Target, the archaeal cell division protein SepF: MQKESEKTIYLKAYPIKSYEEVKKVKDDVQAGNIVIIRFTPLVKKSLDELSKSVEELYKFVMSTGGDIARLGEDRIVITPPGIRIYREGGLKY

Starting binder, a 123-residue nanobody: EVQLVESGGGLVKPGGSLRLSCAASGFTLSSYNMAWFRQAPGKEREFVSAIWRSGSTLYARSVKGRFTISRDNAKNSLYLQMNSLRAEDTAVYYCAAVRSVIPGFQEDDIDYWGQGTLVTVSS

The site combined a helical surface of SepF, including E55, Y58, K59 and M62, with a hydrophobic patch around F39, V54 and I76, bordered by R70 on a strand. The nanobody's CDR2 loop lay on the helix, CDR3 covered the patch, and the framework met the target's C-terminal tail, L91 to Y93. Numbering is sequential along each chain and follows no antibody scheme. Nothing was measured experimentally; all structures and effects on binding were computed.

## Design 1: S54N and T57V

In CDR2, S54 hydrogen-bonded to target E55, and T57 grazed target K59. The predicted effect of mutating both was to weaken binding. No reliable pose emerged, although the longer asparagine may have fitted the E55 bond poorly.

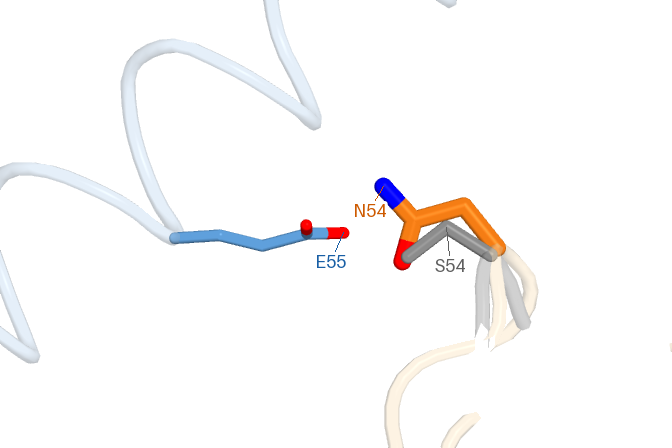
S54N laid onto the earlier pose near target E55, with the old side chain gray, the new one orange and target residues blue. The close-ups each come from a single predicted structure, whose polar contacts are dashed; the text counts only contacts that most of the models share.

## Design 2: I102L and D109G

In CDR3, I102 rested against target F39 and R70, and D109 formed a salt bridge with R70. The pair merited a look because it impaired predicted binding. The binder could not be placed with confidence. Glycine cannot keep the bridge and leucine branches differently, so either could have been responsible.

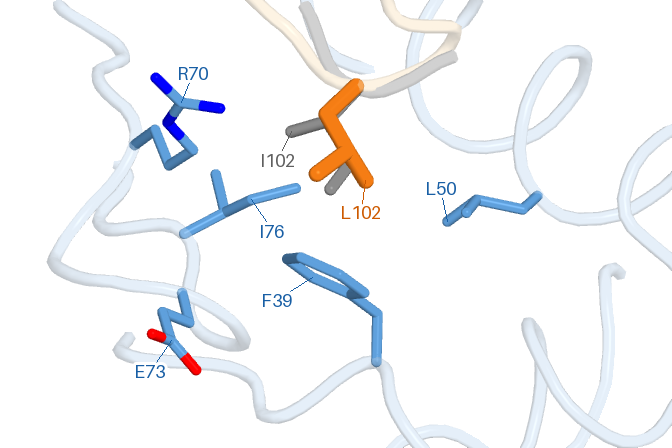
I102L beside target F39, L50, R70 and I76.

## Design 3: W52M and Q106E

Binder W52 lay against target E55 and Y58, while binder Q106 brushed target R87, L91 and Y93. Put simply, the mutated binder was predicted to stick about as before, and it was not kept. M52 retained only the E55 contact, whereas E106 formed a salt bridge with R87. Loss and gain may have cancelled.

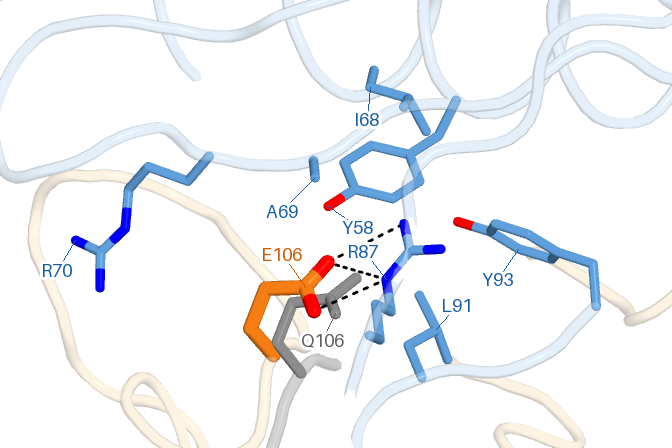
Q106E among target R87, L91 and Y93.

## Design 4: S56Y and F105Y

S56 in CDR2 hydrogen-bonded to target K59, and F105 in CDR3 lightly touched target L91 and Y93. All told, the variant was predicted to bind more weakly. Its pose was uncertain, so crowding of K59 by the bulky tyrosine remained only a possibility.

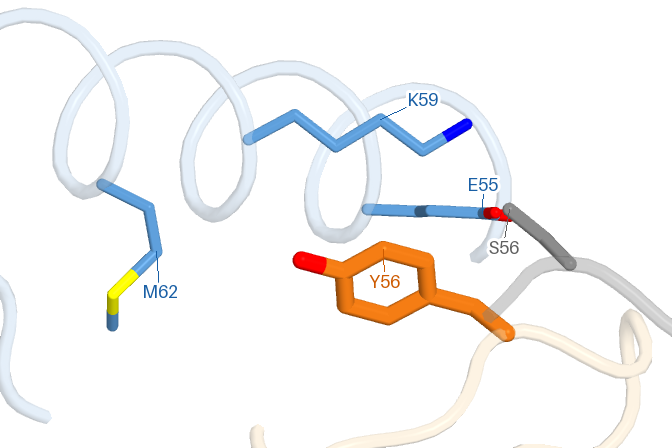
S56Y near target E55, K59 and M62.

## Design 5: S100D and F105T

Both CDR3 residues made marginal contacts, S100 with target R70 and F105 with the target's tail. The variant's computed affinity appeared lower than that of the working design, still the starting sequence. No dependable pose was available to explain the loss.

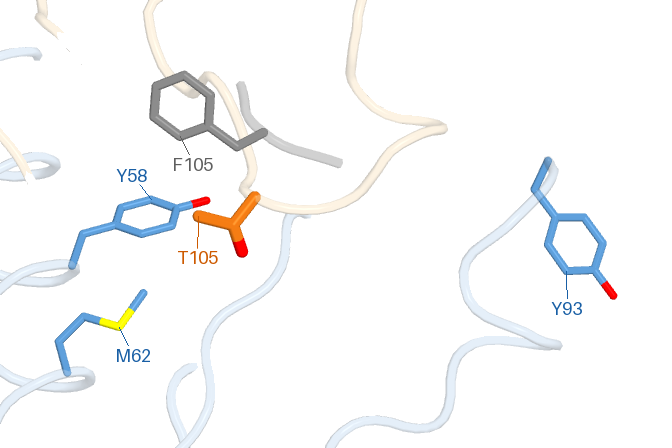
F105T near target Y58, M62 and Y93.

## Design 6: N33H and Q106D

N33 in CDR1 had no stable target contact, and Q106 in CDR3 only skimmed target R87, L91 and Y93. What these mutations did was strengthen predicted binding, and both entered the working design. D106 formed a salt bridge with R87 and hydrogen bonds with Y93, although binder I102 stopped packing against target R70. H33 made no lasting contact, so the aspartate was the likelier contributor, but it was not tested alone.

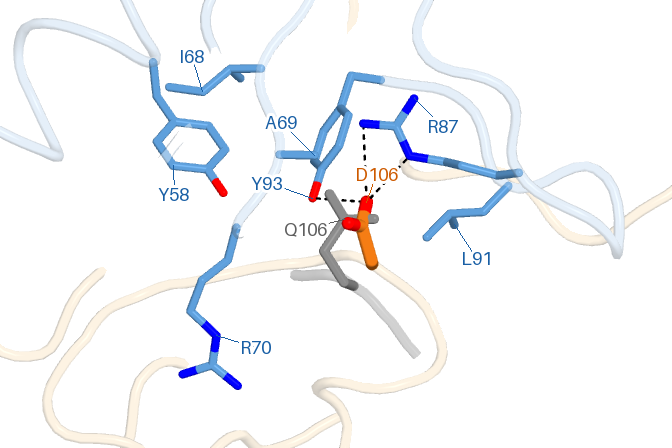
Q106D among target R70, R87 and Y93.

## Design 7: I110M

I110 in CDR3 made no persistent contact with SepF. Its mutation deserved attention because it greatly improved predicted binding, and it was carried forward. M110 also lacked a steady contact, but binder I102 gained packing against target D74 and I76, and the P103 backbone hydrogen-bonded to target Y58. Framework F37 and F47 released the target's tail. Methionine probably acted indirectly, by changing how CDR3 settled.

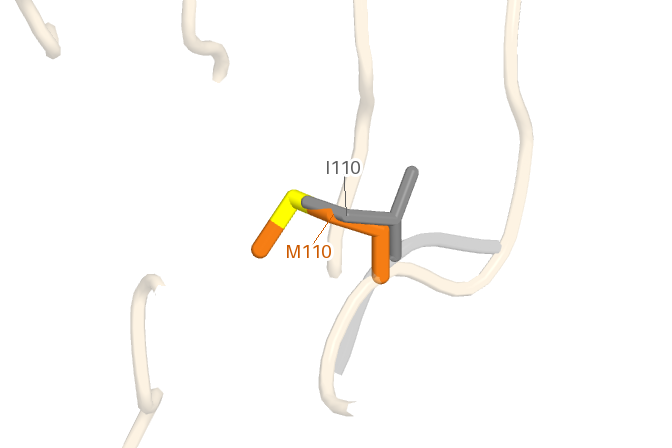
I110M, with no target residue close enough to be drawn.

## Design 8: V98E

V98 in CDR3 likewise had no regular partner on the target. In short, glutamate made the modelled binder stick less tightly. It was discarded despite a new salt bridge from E98 to target R70 and added contacts by binder I102 and G104. The contacts did not explain the loss; partly burying a charge may have cost more than the bridge returned.

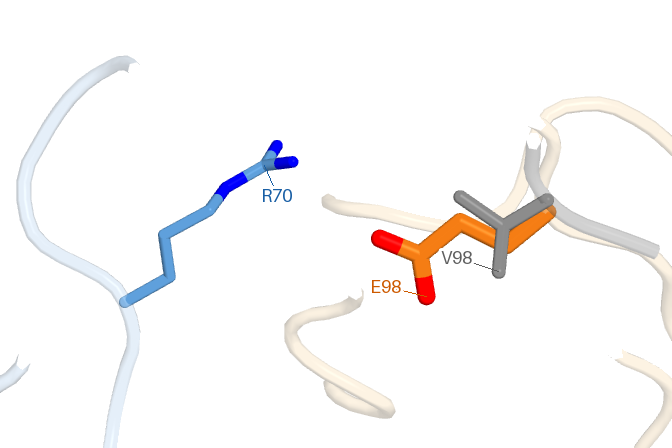
V98E beside target R70.

## Design 9: W52F and R99G

W52 in CDR2 packed against target E55 and Y58, while R99 in CDR3 had no stable contact. Overall, the variant was predicted to bind more strongly, and it became the working design. F52 kept both contacts, G99 made none, and binder P103 gained packing against target V54. A smaller ring may have fitted better, or glycine may have relaxed the loop; the two effects were not separated.

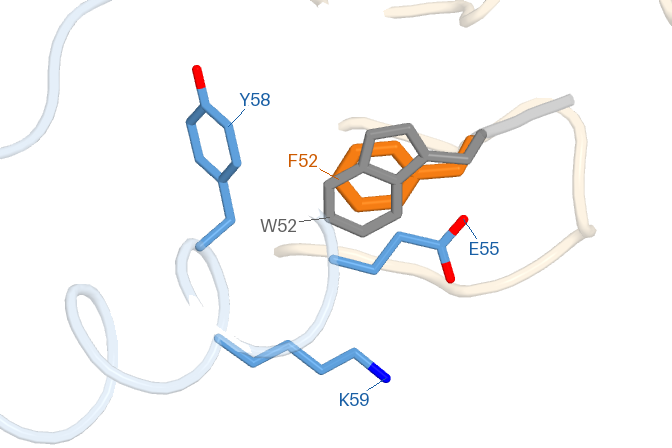
W52F against target E55, Y58 and K59.

## Design 10: I102V

Binder I102 now nestled against target F39, L50, D74 and I76, with a backbone hydrogen bond to R70. With valine, predicted affinity came out below that of the working design. V102 kept the bond but exchanged D74 for target V54, which binder P103 no longer touched. Being one carbon smaller, valine presumably filled the patch less well.

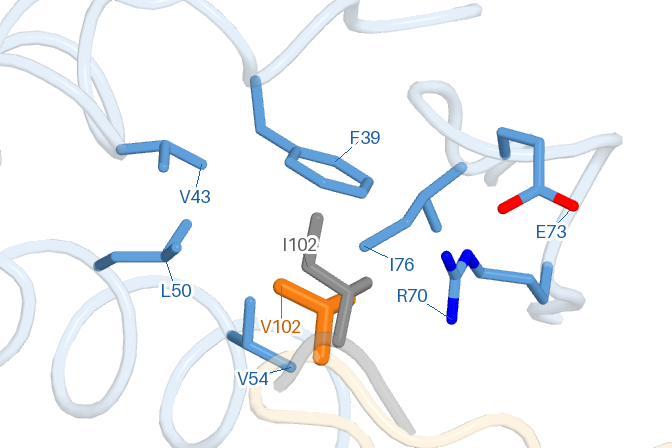
I102V among target F39, L50, V54 and I76.

## Design 11: F105D and D106W

Binder F105 leaned on target Y58, and binder D106 paired with target R87. What the mutations did was weaken predicted binding greatly. The roles were exchanged, with D105 bridging to R87 and W106 meeting Y58, while contacts with target G65, D74 and V54 were lost and others formed. Reversing the order of ring and charge probably strained the loop.

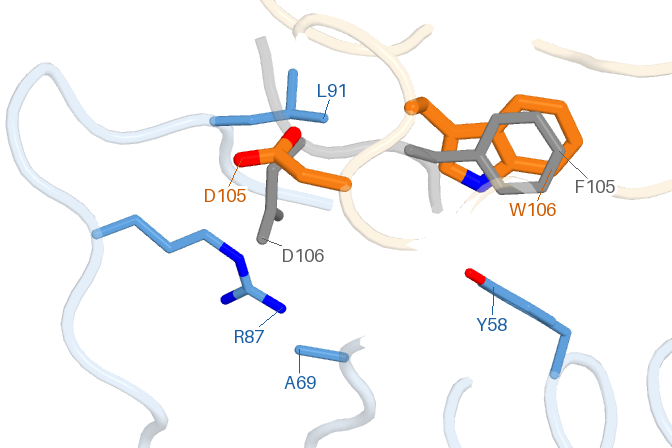
D106W and F105D near target Y58 and R87.

## Design 12: P103V

P103 in CDR3 touched target V54 and made a backbone hydrogen bond to target Y58. Its replacement was notable because it severely impaired predicted binding. The pose shifted: V103 moved onto target F39, R70 and I76, and binder I102 lost F39 and L50. Proline's rigid ring had probably held its neighbour in the patch.

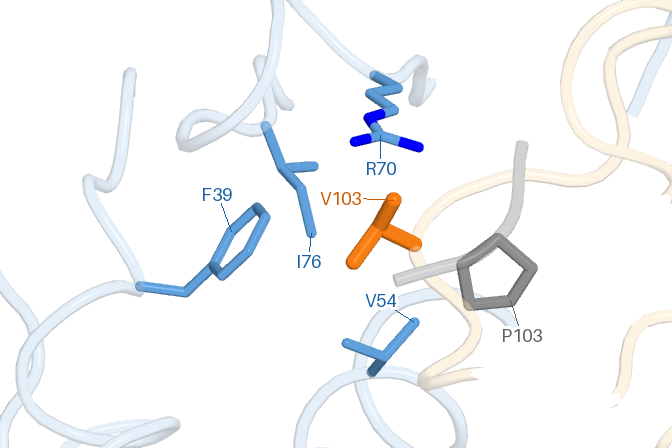
P103V among target F39, V54, R70 and I76.

## Design 13: D108K and D109W

In CDR3, D108 had no steady contact, and D109 by now only grazed target R70. Put simply, the mutated binder was expected to stick less tightly. W109 packed against target R70 and G72 and hydrogen-bonded to the R70 backbone, while K108 found no partner. Making the loop more positive near a target arginine may have outweighed these gains.

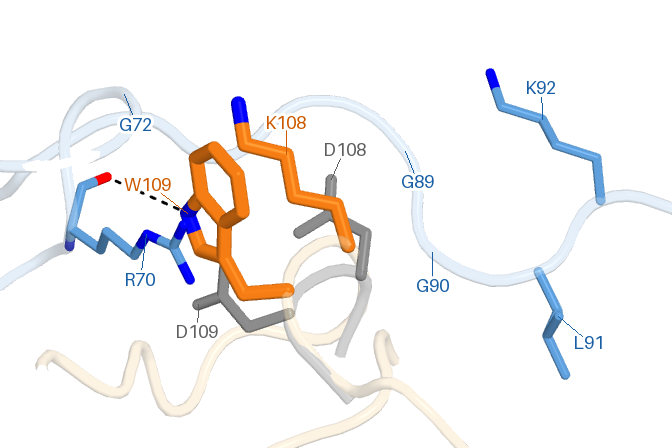
D109W and D108K with target R70, G72 and K92.

## Design 14: T57A and F105R

Binder T57 brushed target K59, and binder F105 rested on target Y58. All told, the modelled variant bound far more weakly. A57 made no stable contact. R105 kept Y58 and formed a salt bridge with target D67, but lay close to target R87. The binder shifted and lost framework contacts with target M62 and G65, plausibly through repulsion between the arginines.

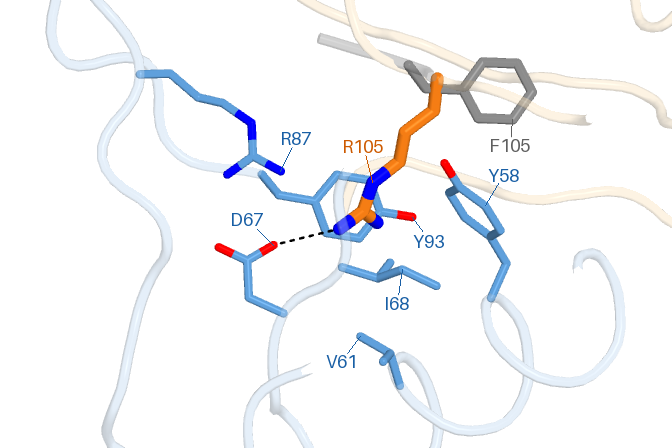
F105R near target Y58, D67 and R87.

## Design 15: L58V and I102Q

Binder L58 spanned target Y58, K59 and M62, and binder I102 occupied the hydrophobic patch. The variant's predicted affinity came out far below that of the working design. In an altered pose, V58 missed M62 and Q102 only skimmed target V54 and R70. A polar amide probably suited the patch poorly, though the shorter valine may also have contributed.

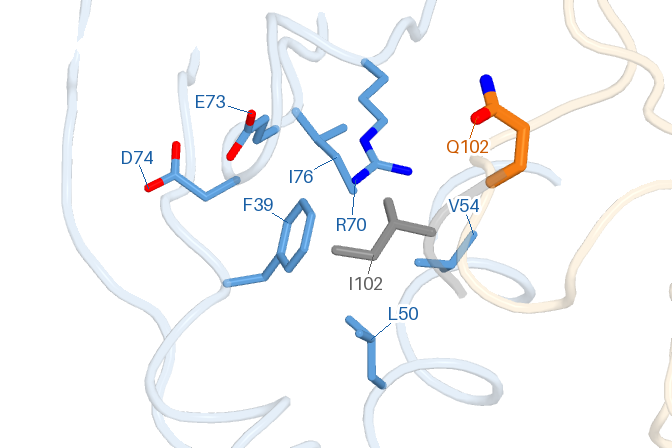
I102Q near target F39, L50, V54 and R70.

## Design 16: F52Y and L58I

In CDR2, F52 contacted target E55 and Y58, and L58 contacted target Y58, K59 and M62. The effect of the pair was to weaken predicted binding sharply. Y52 lost Y58, I58 lost M62, and framework R61 left target G65. The helix apparently left little allowance for an added hydroxyl, a moved branch, or both.

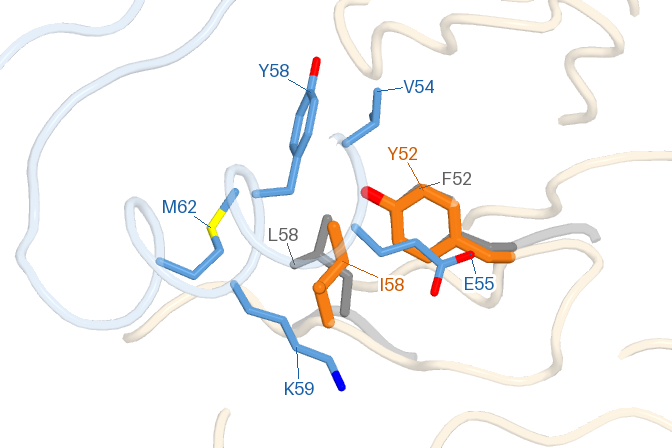
L58I and F52Y along target E55, Y58, K59 and M62.

## Design 17: G104Q and D109F

In CDR3, G104 lightly touched target Y58 and R70, and D109 brushed R70. These mutations were of interest because they impaired predicted binding. Q104 reached target A69 and the R70 backbone, while F109 found no lasting contact. Binder I102 repacked and lost its own hydrogen bond to R70, suggesting that the glutamine had displaced it.

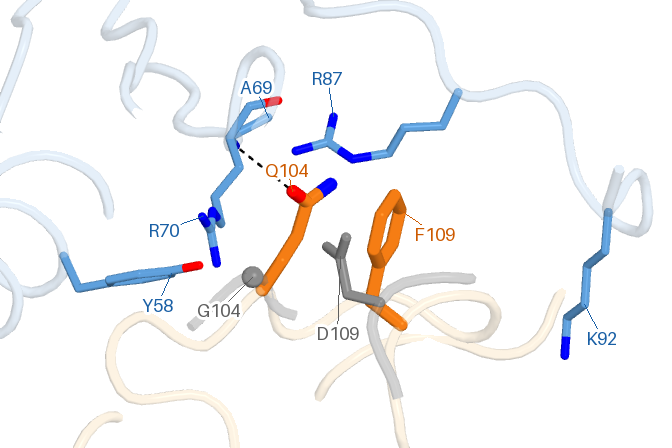
G104Q and D109F near target Y58, A69 and R70.

## Design 18: F52S and Y59L

Binder F52 covered target E55 and Y58, whereas binder Y59 scarcely reached target M62. In plain terms, the mutated binder was predicted to stick far less tightly. No trustworthy pose was obtained, but serine was probably too small to replace the ring's packing.

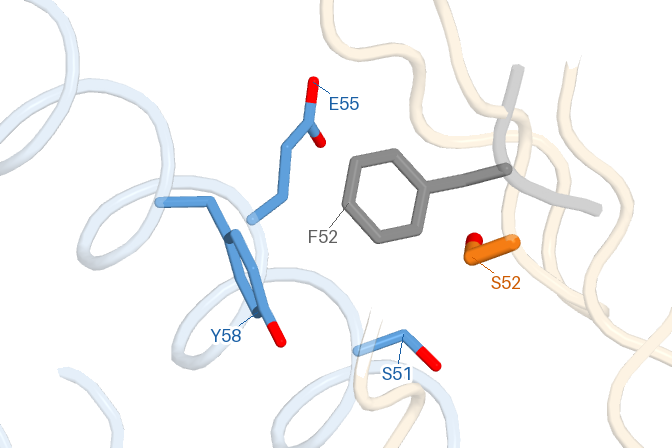
F52S near target S51, E55 and Y58.

## Design 19: F52L and D108T

Binder F52 sat against target E55 and Y58, and binder D108 had no consistent partner. Altogether, the variant was computed to bind far more weakly. Neither new residue held a contact, and the hydrogen bond to E55 passed from binder S54 to S56. Leucine probably could not reproduce the flat face of phenylalanine, although D108T was not excluded as a cause.

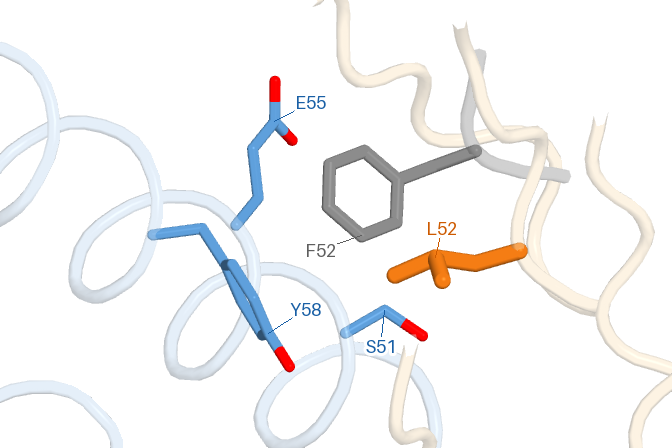
F52L near target S51, E55 and Y58.

## Final design and site preferences

Design 9 was the best overall. It carried N33H, W52F, R99G, Q106D and I110M, had a confidently modelled interface, and was predicted to bind far better than the starting nanobody.

Final sequence: EVQLVESGGGLVKPGGSLRLSCAASGFTLSSYHMAWFRQAPGKEREFVSAIFRSGSTLYARSVKGRFTISRDNAKNSLYLQMNSLRAEDTAVYYCAAVGSVIPGFDEDDMDYWGQGTLVTVSS

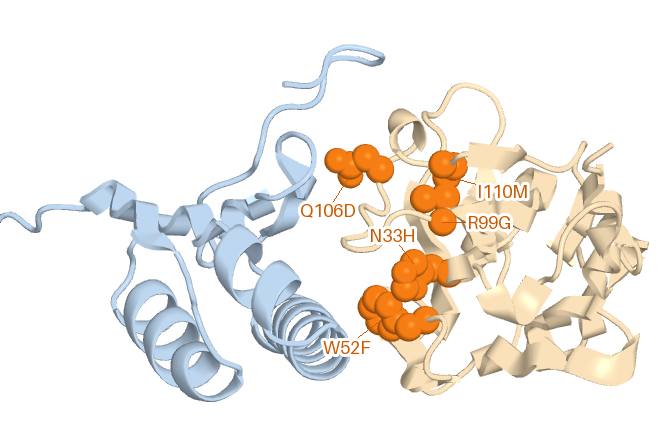
The final complex, with the target pale blue, the binder pale orange and side chains that differ from the start as orange spheres.

In CDR3, the predictions favored isoleucine at 102 against target F39, L50 and I76, proline at 103 against target V54, phenylalanine at 105 on target Y58, and aspartate at 106 opposite target R87. Methionine at 110 gave the only gain traceable to a single mutation, without any steady contact of its own. Along the target helix, they favored phenylalanine at binder position 52, serines at 54 and 56 bonding to target E55 and K59, and leucine at 58 reaching target M62, although the evidence here came from paired mutations.

The predictions argued against shrinking position 102 or making it polar, replacing P103, placing a positive charge beside target R87, and giving up packing on target Y58 and M62. Extra salt bridges or hydrogen bonds to target R70 were not enough to improve predicted binding; the site favored a close fit at its hydrophobic patch and helix.